The starting design is a 113-residue nanobody that lies against the strands and neighboring loops of its target, a glyoxalase from Actinomycetes.

Target: MFKTVLTVVEDLAAAKAAWSAILGDPSTDSPYYVGWTDGDHEVGLTPVQDPADKGSVAYWHTSDIDAAMSGVVDAGGSRVKEPQDVGGGRLVAVVADPEGNRIGLIQDPA

Starting nanobody: DVQLQASGGGSVQAGGSLRLSCVASQNGIDRFVMGWYRQVPGSQRERVALIGPVMIEYAGSVEGRFTISRDNAKNSIYLQMNNLKPEDSAVYYCRADRKTSYWGQGTQVTVSS

Here is the predicted structure of the unmutated complex.
Amino acid sequence: MFKTVLTVVEDLAAAKAAWSAILGDPSTDSPYYVGWTDGDHEVGLTPVQDPADKGSVAYWHTSDIDAAMSGVVDAGGSRVKEPQDVGGGRLVAVVADPEGNRIGLIQDPA
Amino acid sequence: DVQLQASGGGSVQAGGSLRLSCVASQNGIDRFVMGWYRQVPGSQRERVALIGPVMIEYAGSVEGRFTISRDNAKNSIYLQMNNLKPEDSAVYYCRADRKTSYWGQGTQVTVSS
């Protein structure tokens, strides 16, 4: 179900300090990604590369990422980012609801 | 403490391809941010490609030509380098980040025109 919130930021150090005040010390602390894990769930921060990606997206697991994306479009939403393999066979994508709120999708290999 | 072993460097003509490998000494690399960096003499190491839990990032100069991948079962990351250019010549290093950062030893890539 819910897997990860990824927040894309302009100032990673400032965001790290703010989130650490709530979540404590990161479990991953790199110049390009800062993360906190709680079981199978994660909060992540990464520096902006594409300004259109800035902000927070919550990612939900799906067993069929293409079907989930098509279902959102059928409901009046849109495709924002097509599925991409981010390593180990994990696919990620982004759709938006009819108001433009972004919804992240993760498909892990079977 | 994580040890990283990089390999796969070599000499190639411009337009050629190479595949770098980096093997980690412990399991669970899917929870790390892993990546490739490169360095020419007299310069700082620069980011080439990163692979994290939900993202892959490339330096603009290599996007479309290089592909980072991860095989969690083999505790390895790879860098497929296609359409190589002389400016890609460098020592390439793999890196793993968790609470602390670990570097592999470098592997030399030399691209001749």

Residues are numbered sequentially along each chain, not by an antibody scheme. The binder's CDR2 reaches target T4, L6, Y33, E42, V86 and R90, while CDR3 runs along target S27 to P31. Binder V33 in CDR1 meets target Y33, and the framework touches target Y32, G87 and G88. All structures and outcomes here are computed, with each mutation judged from a predicted interface and not by measurement.

## Candidate 1

Q: Binder E57 in CDR2 grazes target Q49, and D97 in CDR3 rests on target S30. What do E57D and D97P do together?

A: The modelled interface deteriorates, and no reliable pose emerges. Proline may distort CDR3, but the pair does not isolate it.

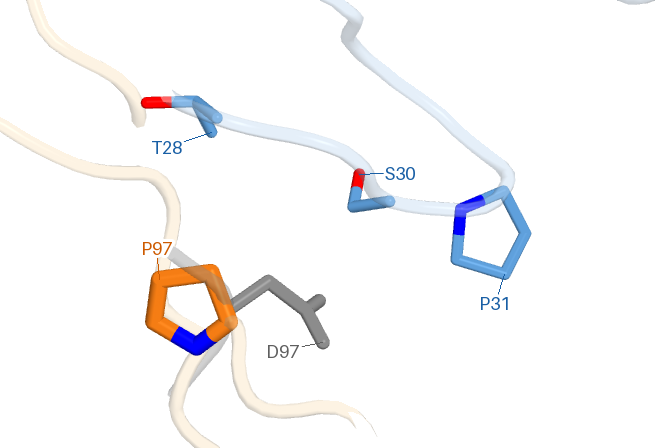
D97P, laid onto the earlier pose, near target T28, S30 and P31, with the old side chain gray, the new one orange and target residues blue. Only one of the repeated predictions is pictured each time, with dashes for its possible hydrogen bonds; a bond that most other predictions lack is treated as absent in the text.

## Candidate 2

Q: Binder P53 in CDR2 touches target Y33 and E42, and its backbone hydrogen-bonds to target R90. How does P53A fare?

A: Predicted binding is essentially unchanged. Alanine keeps only the hydrogen bond, while binder V54 gains target Y59. The proline ring apparently adds little.

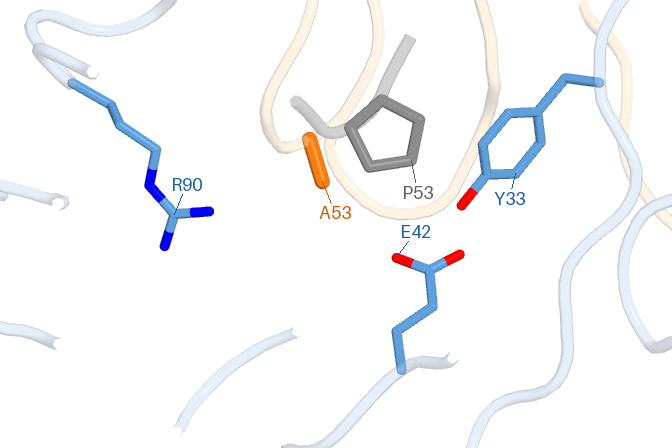
P53A beside target Y33, E42 and R90.

## Candidate 3

Q: Binder R98 in CDR3 forms a backbone-to-backbone hydrogen bond with target D29. What if R98G accompanies E57D, beside target Q49?

A: The pair is computed to be neutral and is not kept. D57 hydrogen-bonds to target Q49, and glycine preserves the backbone bond, so the arginine side chain seems dispensable.

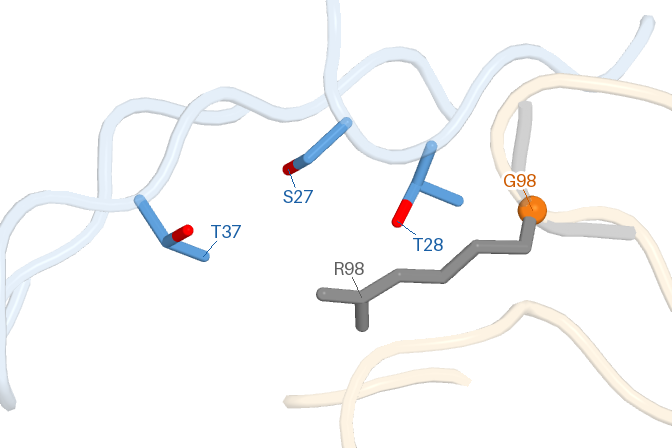
R98G near target S27, T28 and T37.

## Candidate 4

Q: Can binder R98, with its backbone bond to target D29, take the mutation R98I?

A: This candidate is predicted to bind worse and has no dependable pose. Since glycine was tolerated, branched bulk may be the problem, though no contacts confirm this.

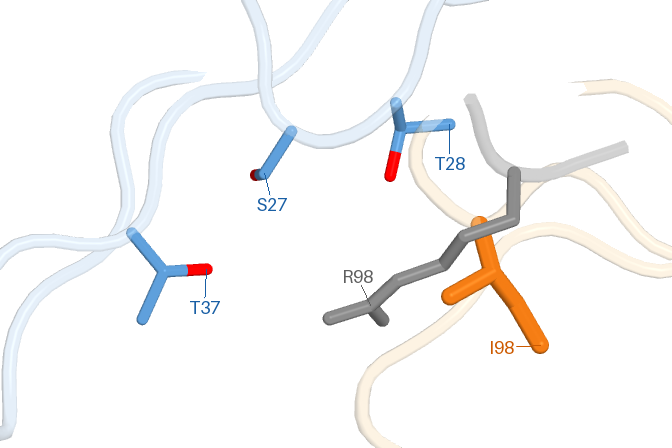
R98I near target S27, T28 and T37.

## Candidate 5

Q: Binder V54 in CDR2 sits against target T4 and L6. What follows from V54I?

A: The modelled interface improves, making this the running best. Isoleucine contacts target L6 and Y59, its extra carbon probably filling more of this hydrophobic patch. Binder D97 also gains a hydrogen bond to target S30.

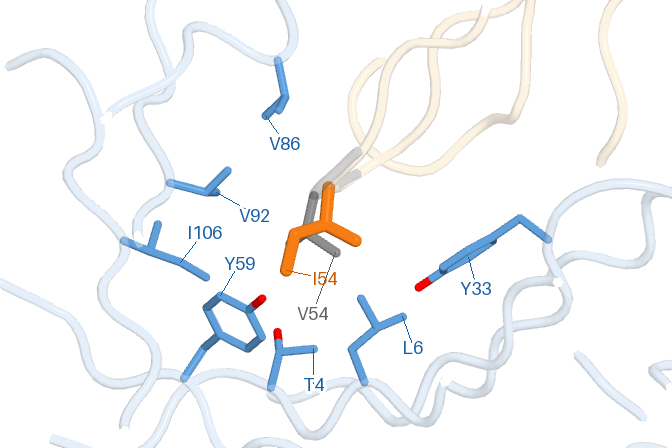
V54I among target T4, L6, Y33, Y59, V86, V92 and I106.

## Candidate 6

Q: In the running best, binder P53 touches target Y33 and bonds to target R90, while binder E57 hydrogen-bonds to target Q49. What about P53F with E57A?

A: The pair is predicted to boost binding, and both mutations carry forward. F53 keeps the backbone bond and spans target Y33 and E42, A57 only brushes target Q49, and binder M55 gains target L6 and T46. The aromatic ring may cover the surface better, but neither mutation can be credited alone.

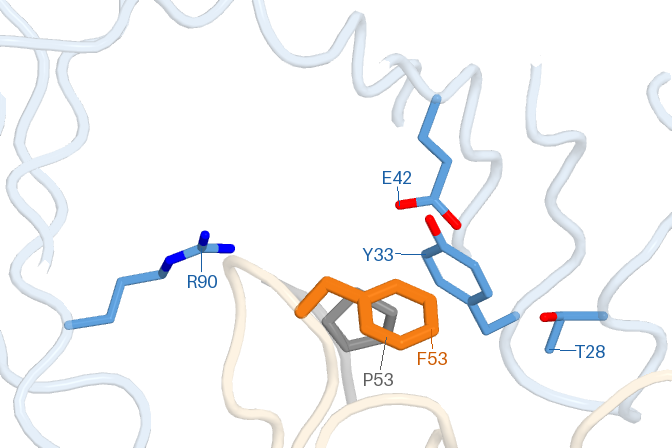
P53F near target T28, Y33, E42 and R90.

## Candidate 7

Q: Binder F53 now lies against target Y33 and E42. How does F53I compare?

A: It is computed to be unfavorable. Isoleucine retains target Y33 and the R90 bond but loses E42, and binder M55 leaves target L6 and T46. Hydrophobicity alone seems insufficient without the ring's shape and reach.

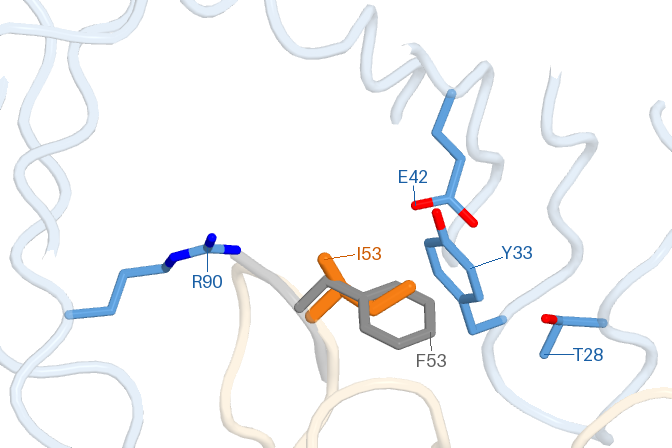
F53I near target T28, Y33, E42 and R90.

## Candidate 8

Q: Binder G52 in CDR2 makes only glancing contact with target V86. What does G52A do?

A: The mutation is predicted to stabilize the complex and joins the running best. A52 and binder M55 both gain target Y33. The methyl group plausibly fills a small gap and may also steady the loop.

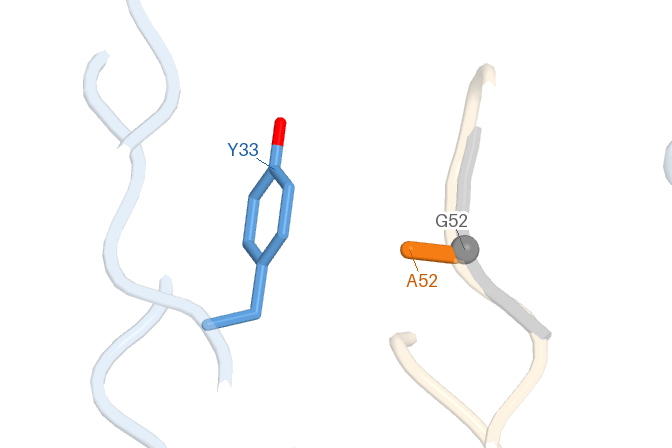
G52A beside target Y33.

## Candidate 9

Q: In CDR3, binder R98 bonds to the backbone of target D29, which binder S101 skims. What comes of R98Y with S101D?

A: The modelled interface deteriorates sharply. Y98 touches target S27 in place of making the backbone bond, and D101 has no consistent partner. Ring bulk or repulsion from the acidic target D29 could each be responsible.

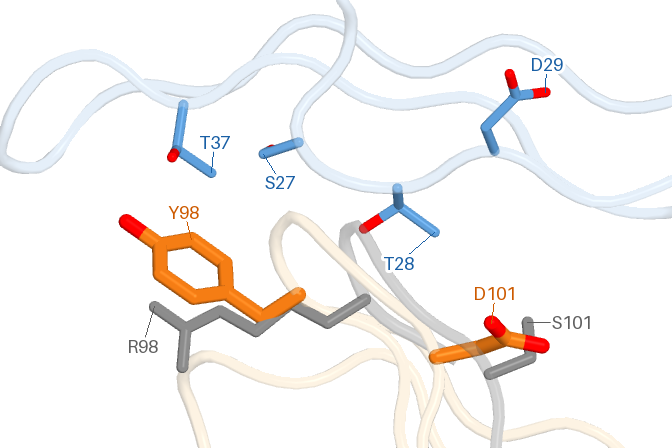
R98Y and S101D near target S27, T28, D29 and T37.

## Candidate 10

Q: In CDR2, binder I51 touches target V86, and M55 touches target L6, Y33 and T46. What is the effect of I51M with M55F?

A: Predicted binding holds level, and the running best stands. F55 keeps the same partners and M51 adds target G87, but binder R70 loses its backbone bond to target G88. Gain and loss may cancel.

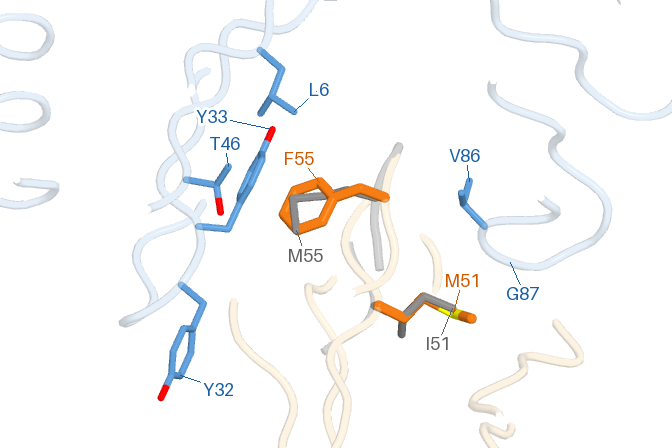
M55F and I51M among target L6, Y32, Y33, T46, V86 and G87.

## Candidate 11

Q: Binder A57 is just within reach of target Q49. How does A57V fare?

A: It is predicted to diminish binding. Valine makes fuller contact with target Q49, while binder V33 loses target T28. A branched hydrophobic group may suit this polar neighbor poorly.

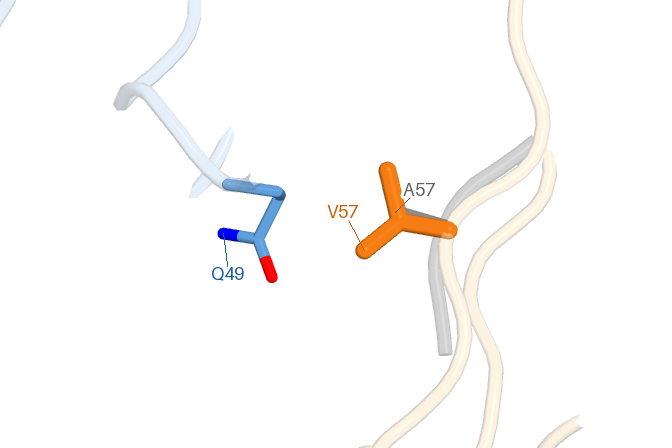
A57V beside target Q49.

## Candidate 12

Q: What does I51M do alone, where the binder meets target V86?

A: The modelled interface neither improves nor deteriorates appreciably. Methionine again adds target G87, and binder R70 again loses its bond to target G88. The longer chain seems merely to trade contacts, and is not kept.

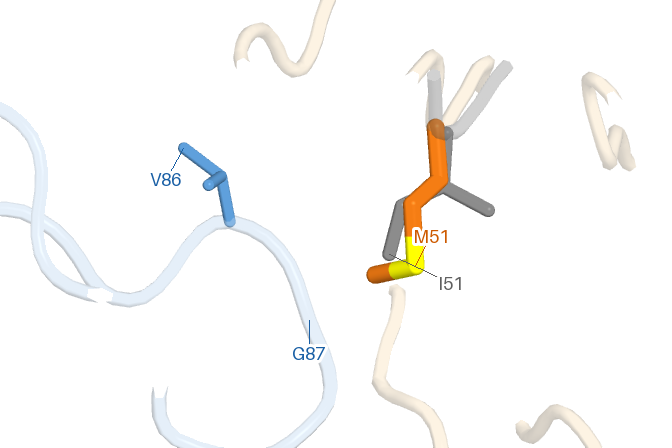
I51M beside target V86 and G87.

## Candidate 13

Q: In CDR2, binder L50 leans on target Y32, and F53 on target Y33 and E42. What happens with L50P and F53L?

A: Together they are predicted to destabilize the complex. P50 still touches target Y32, but L53 loses target Y33, and binder Y58 loses a backbone bond to target Q49. Proline strain or the missing ring could explain it.

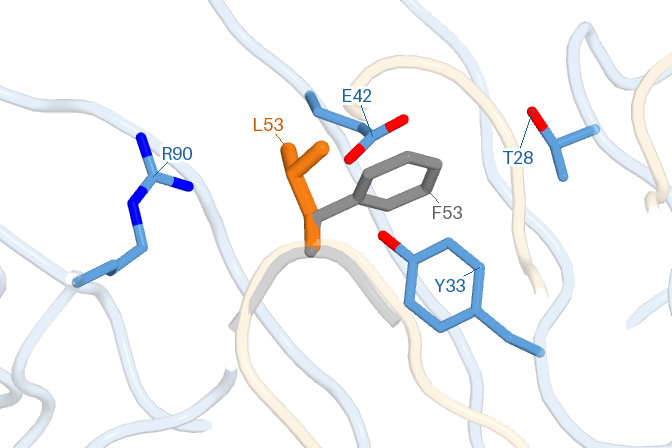
F53L near target T28, Y33, E42 and R90.

## Candidate 14

Q: Binder V33 in CDR1 contacts target T28 and Y33. What follows from V33P?

A: This candidate is predicted to bind far worse. The pose shifts: P33 meets target T37, and binder Y37, L50 and I51 lose their hold on target Y32 and V86. Binder D30 gains a salt bridge with target R90 but approaches the like-charged target D108. Proline probably disturbs a backbone that helps seat the nanobody.

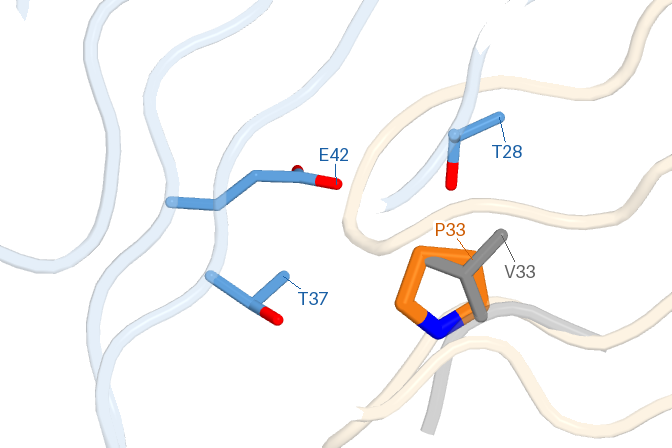
V33P, with the old binder laid onto the new pose, near target T28, T37 and E42.

## Candidate 15

Q: Binder F53 touches target Y33 and the acidic E42. How does F53K compare?

A: Lysine is computed to be unfavorable. Only the backbone bond to target R90 survives, and no salt bridge forms with E42. The site appears to prefer a broad ring to a flexible positive charge.

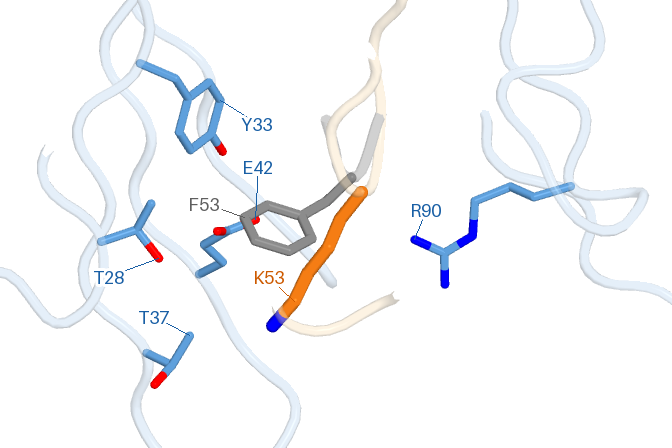
F53K near target T28, Y33, T37, E42 and R90.

## Candidate 16

Q: Binder M55 nestles against target L6, Y33 and T46. What does M55F do alone?

A: The computed effect is negligible, so methionine stays. The ring keeps all these partners, although binder A52 loses target Y33 and binder R70 loses its bond to target G88. Either large hydrophobic residue seems to serve.

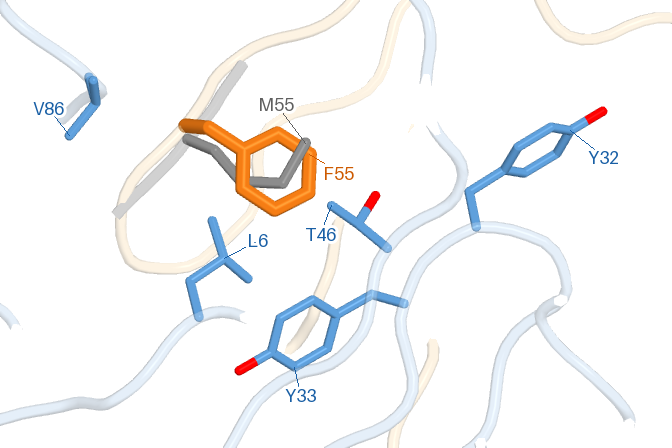
M55F among target L6, Y32, Y33, T46 and V86.

## Candidate 17

Q: Binder I56 in CDR2 rests on target V86. What is the result of I56V?

A: The candidate is predicted to bind about as well as the running best, which it does not replace. Valine touches target Q84 and V86, suggesting that the extra carbon matters little here.

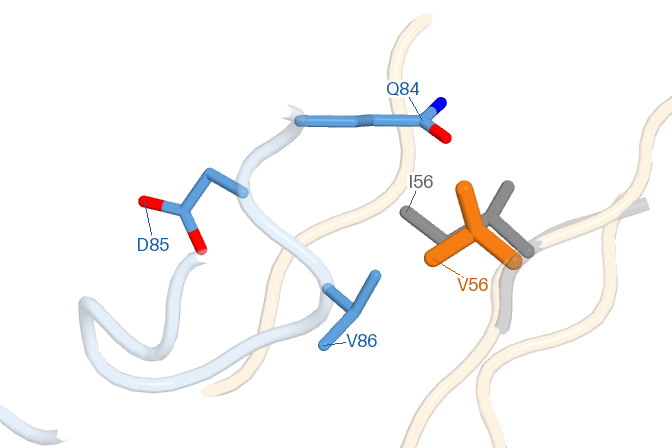
I56V beside target Q84, D85 and V86.

## The resulting design

The overall best is candidate 8, carrying G52A, P53F, V54I and E57A. It has a confidently modelled interface and is predicted to bind far better than the starting design.

Final nanobody: DVQLQASGGGSVQAGGSLRLSCVASQNGIDRFVMGWYRQVPGSQRERVALIAFIMIAYAGSVEGRFTISRDNAKNSIYLQMNNLKPEDSAVYYCRADRKTSYWGQGTQVTVSS

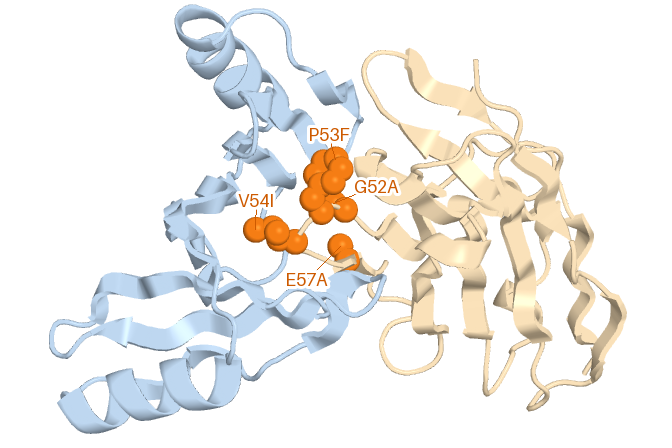
The whole final complex, with the target pale blue, the binder pale orange and side chains that differ from the start as orange spheres.

The predictions favor a largely hydrophobic CDR2 at the center of the interface: alanine at binder 52 against target Y33, phenylalanine at 53 across target Y33 and E42, and isoleucine at 54 among target T4, L6, Y59 and I106. Binder 55 accepts methionine or phenylalanine, and 51 and 56 tolerate similar hydrophobic residues beside target V86. At binder 57, alanine is favored over valine.

Around this center, the favored design keeps binder V33 on target T28 and Y33, binder Y37, R47 and L50 on target Y32, and CDR3's backbone bonds to target S27 and D29. The predictions argue against proline at binder 33, isoleucine or lysine at 53, and isoleucine at 98. Proline at 50 or 97, leucine at 53, tyrosine at 98 and aspartate at 101 also call for caution, though each appeared only in an unfavorable pair.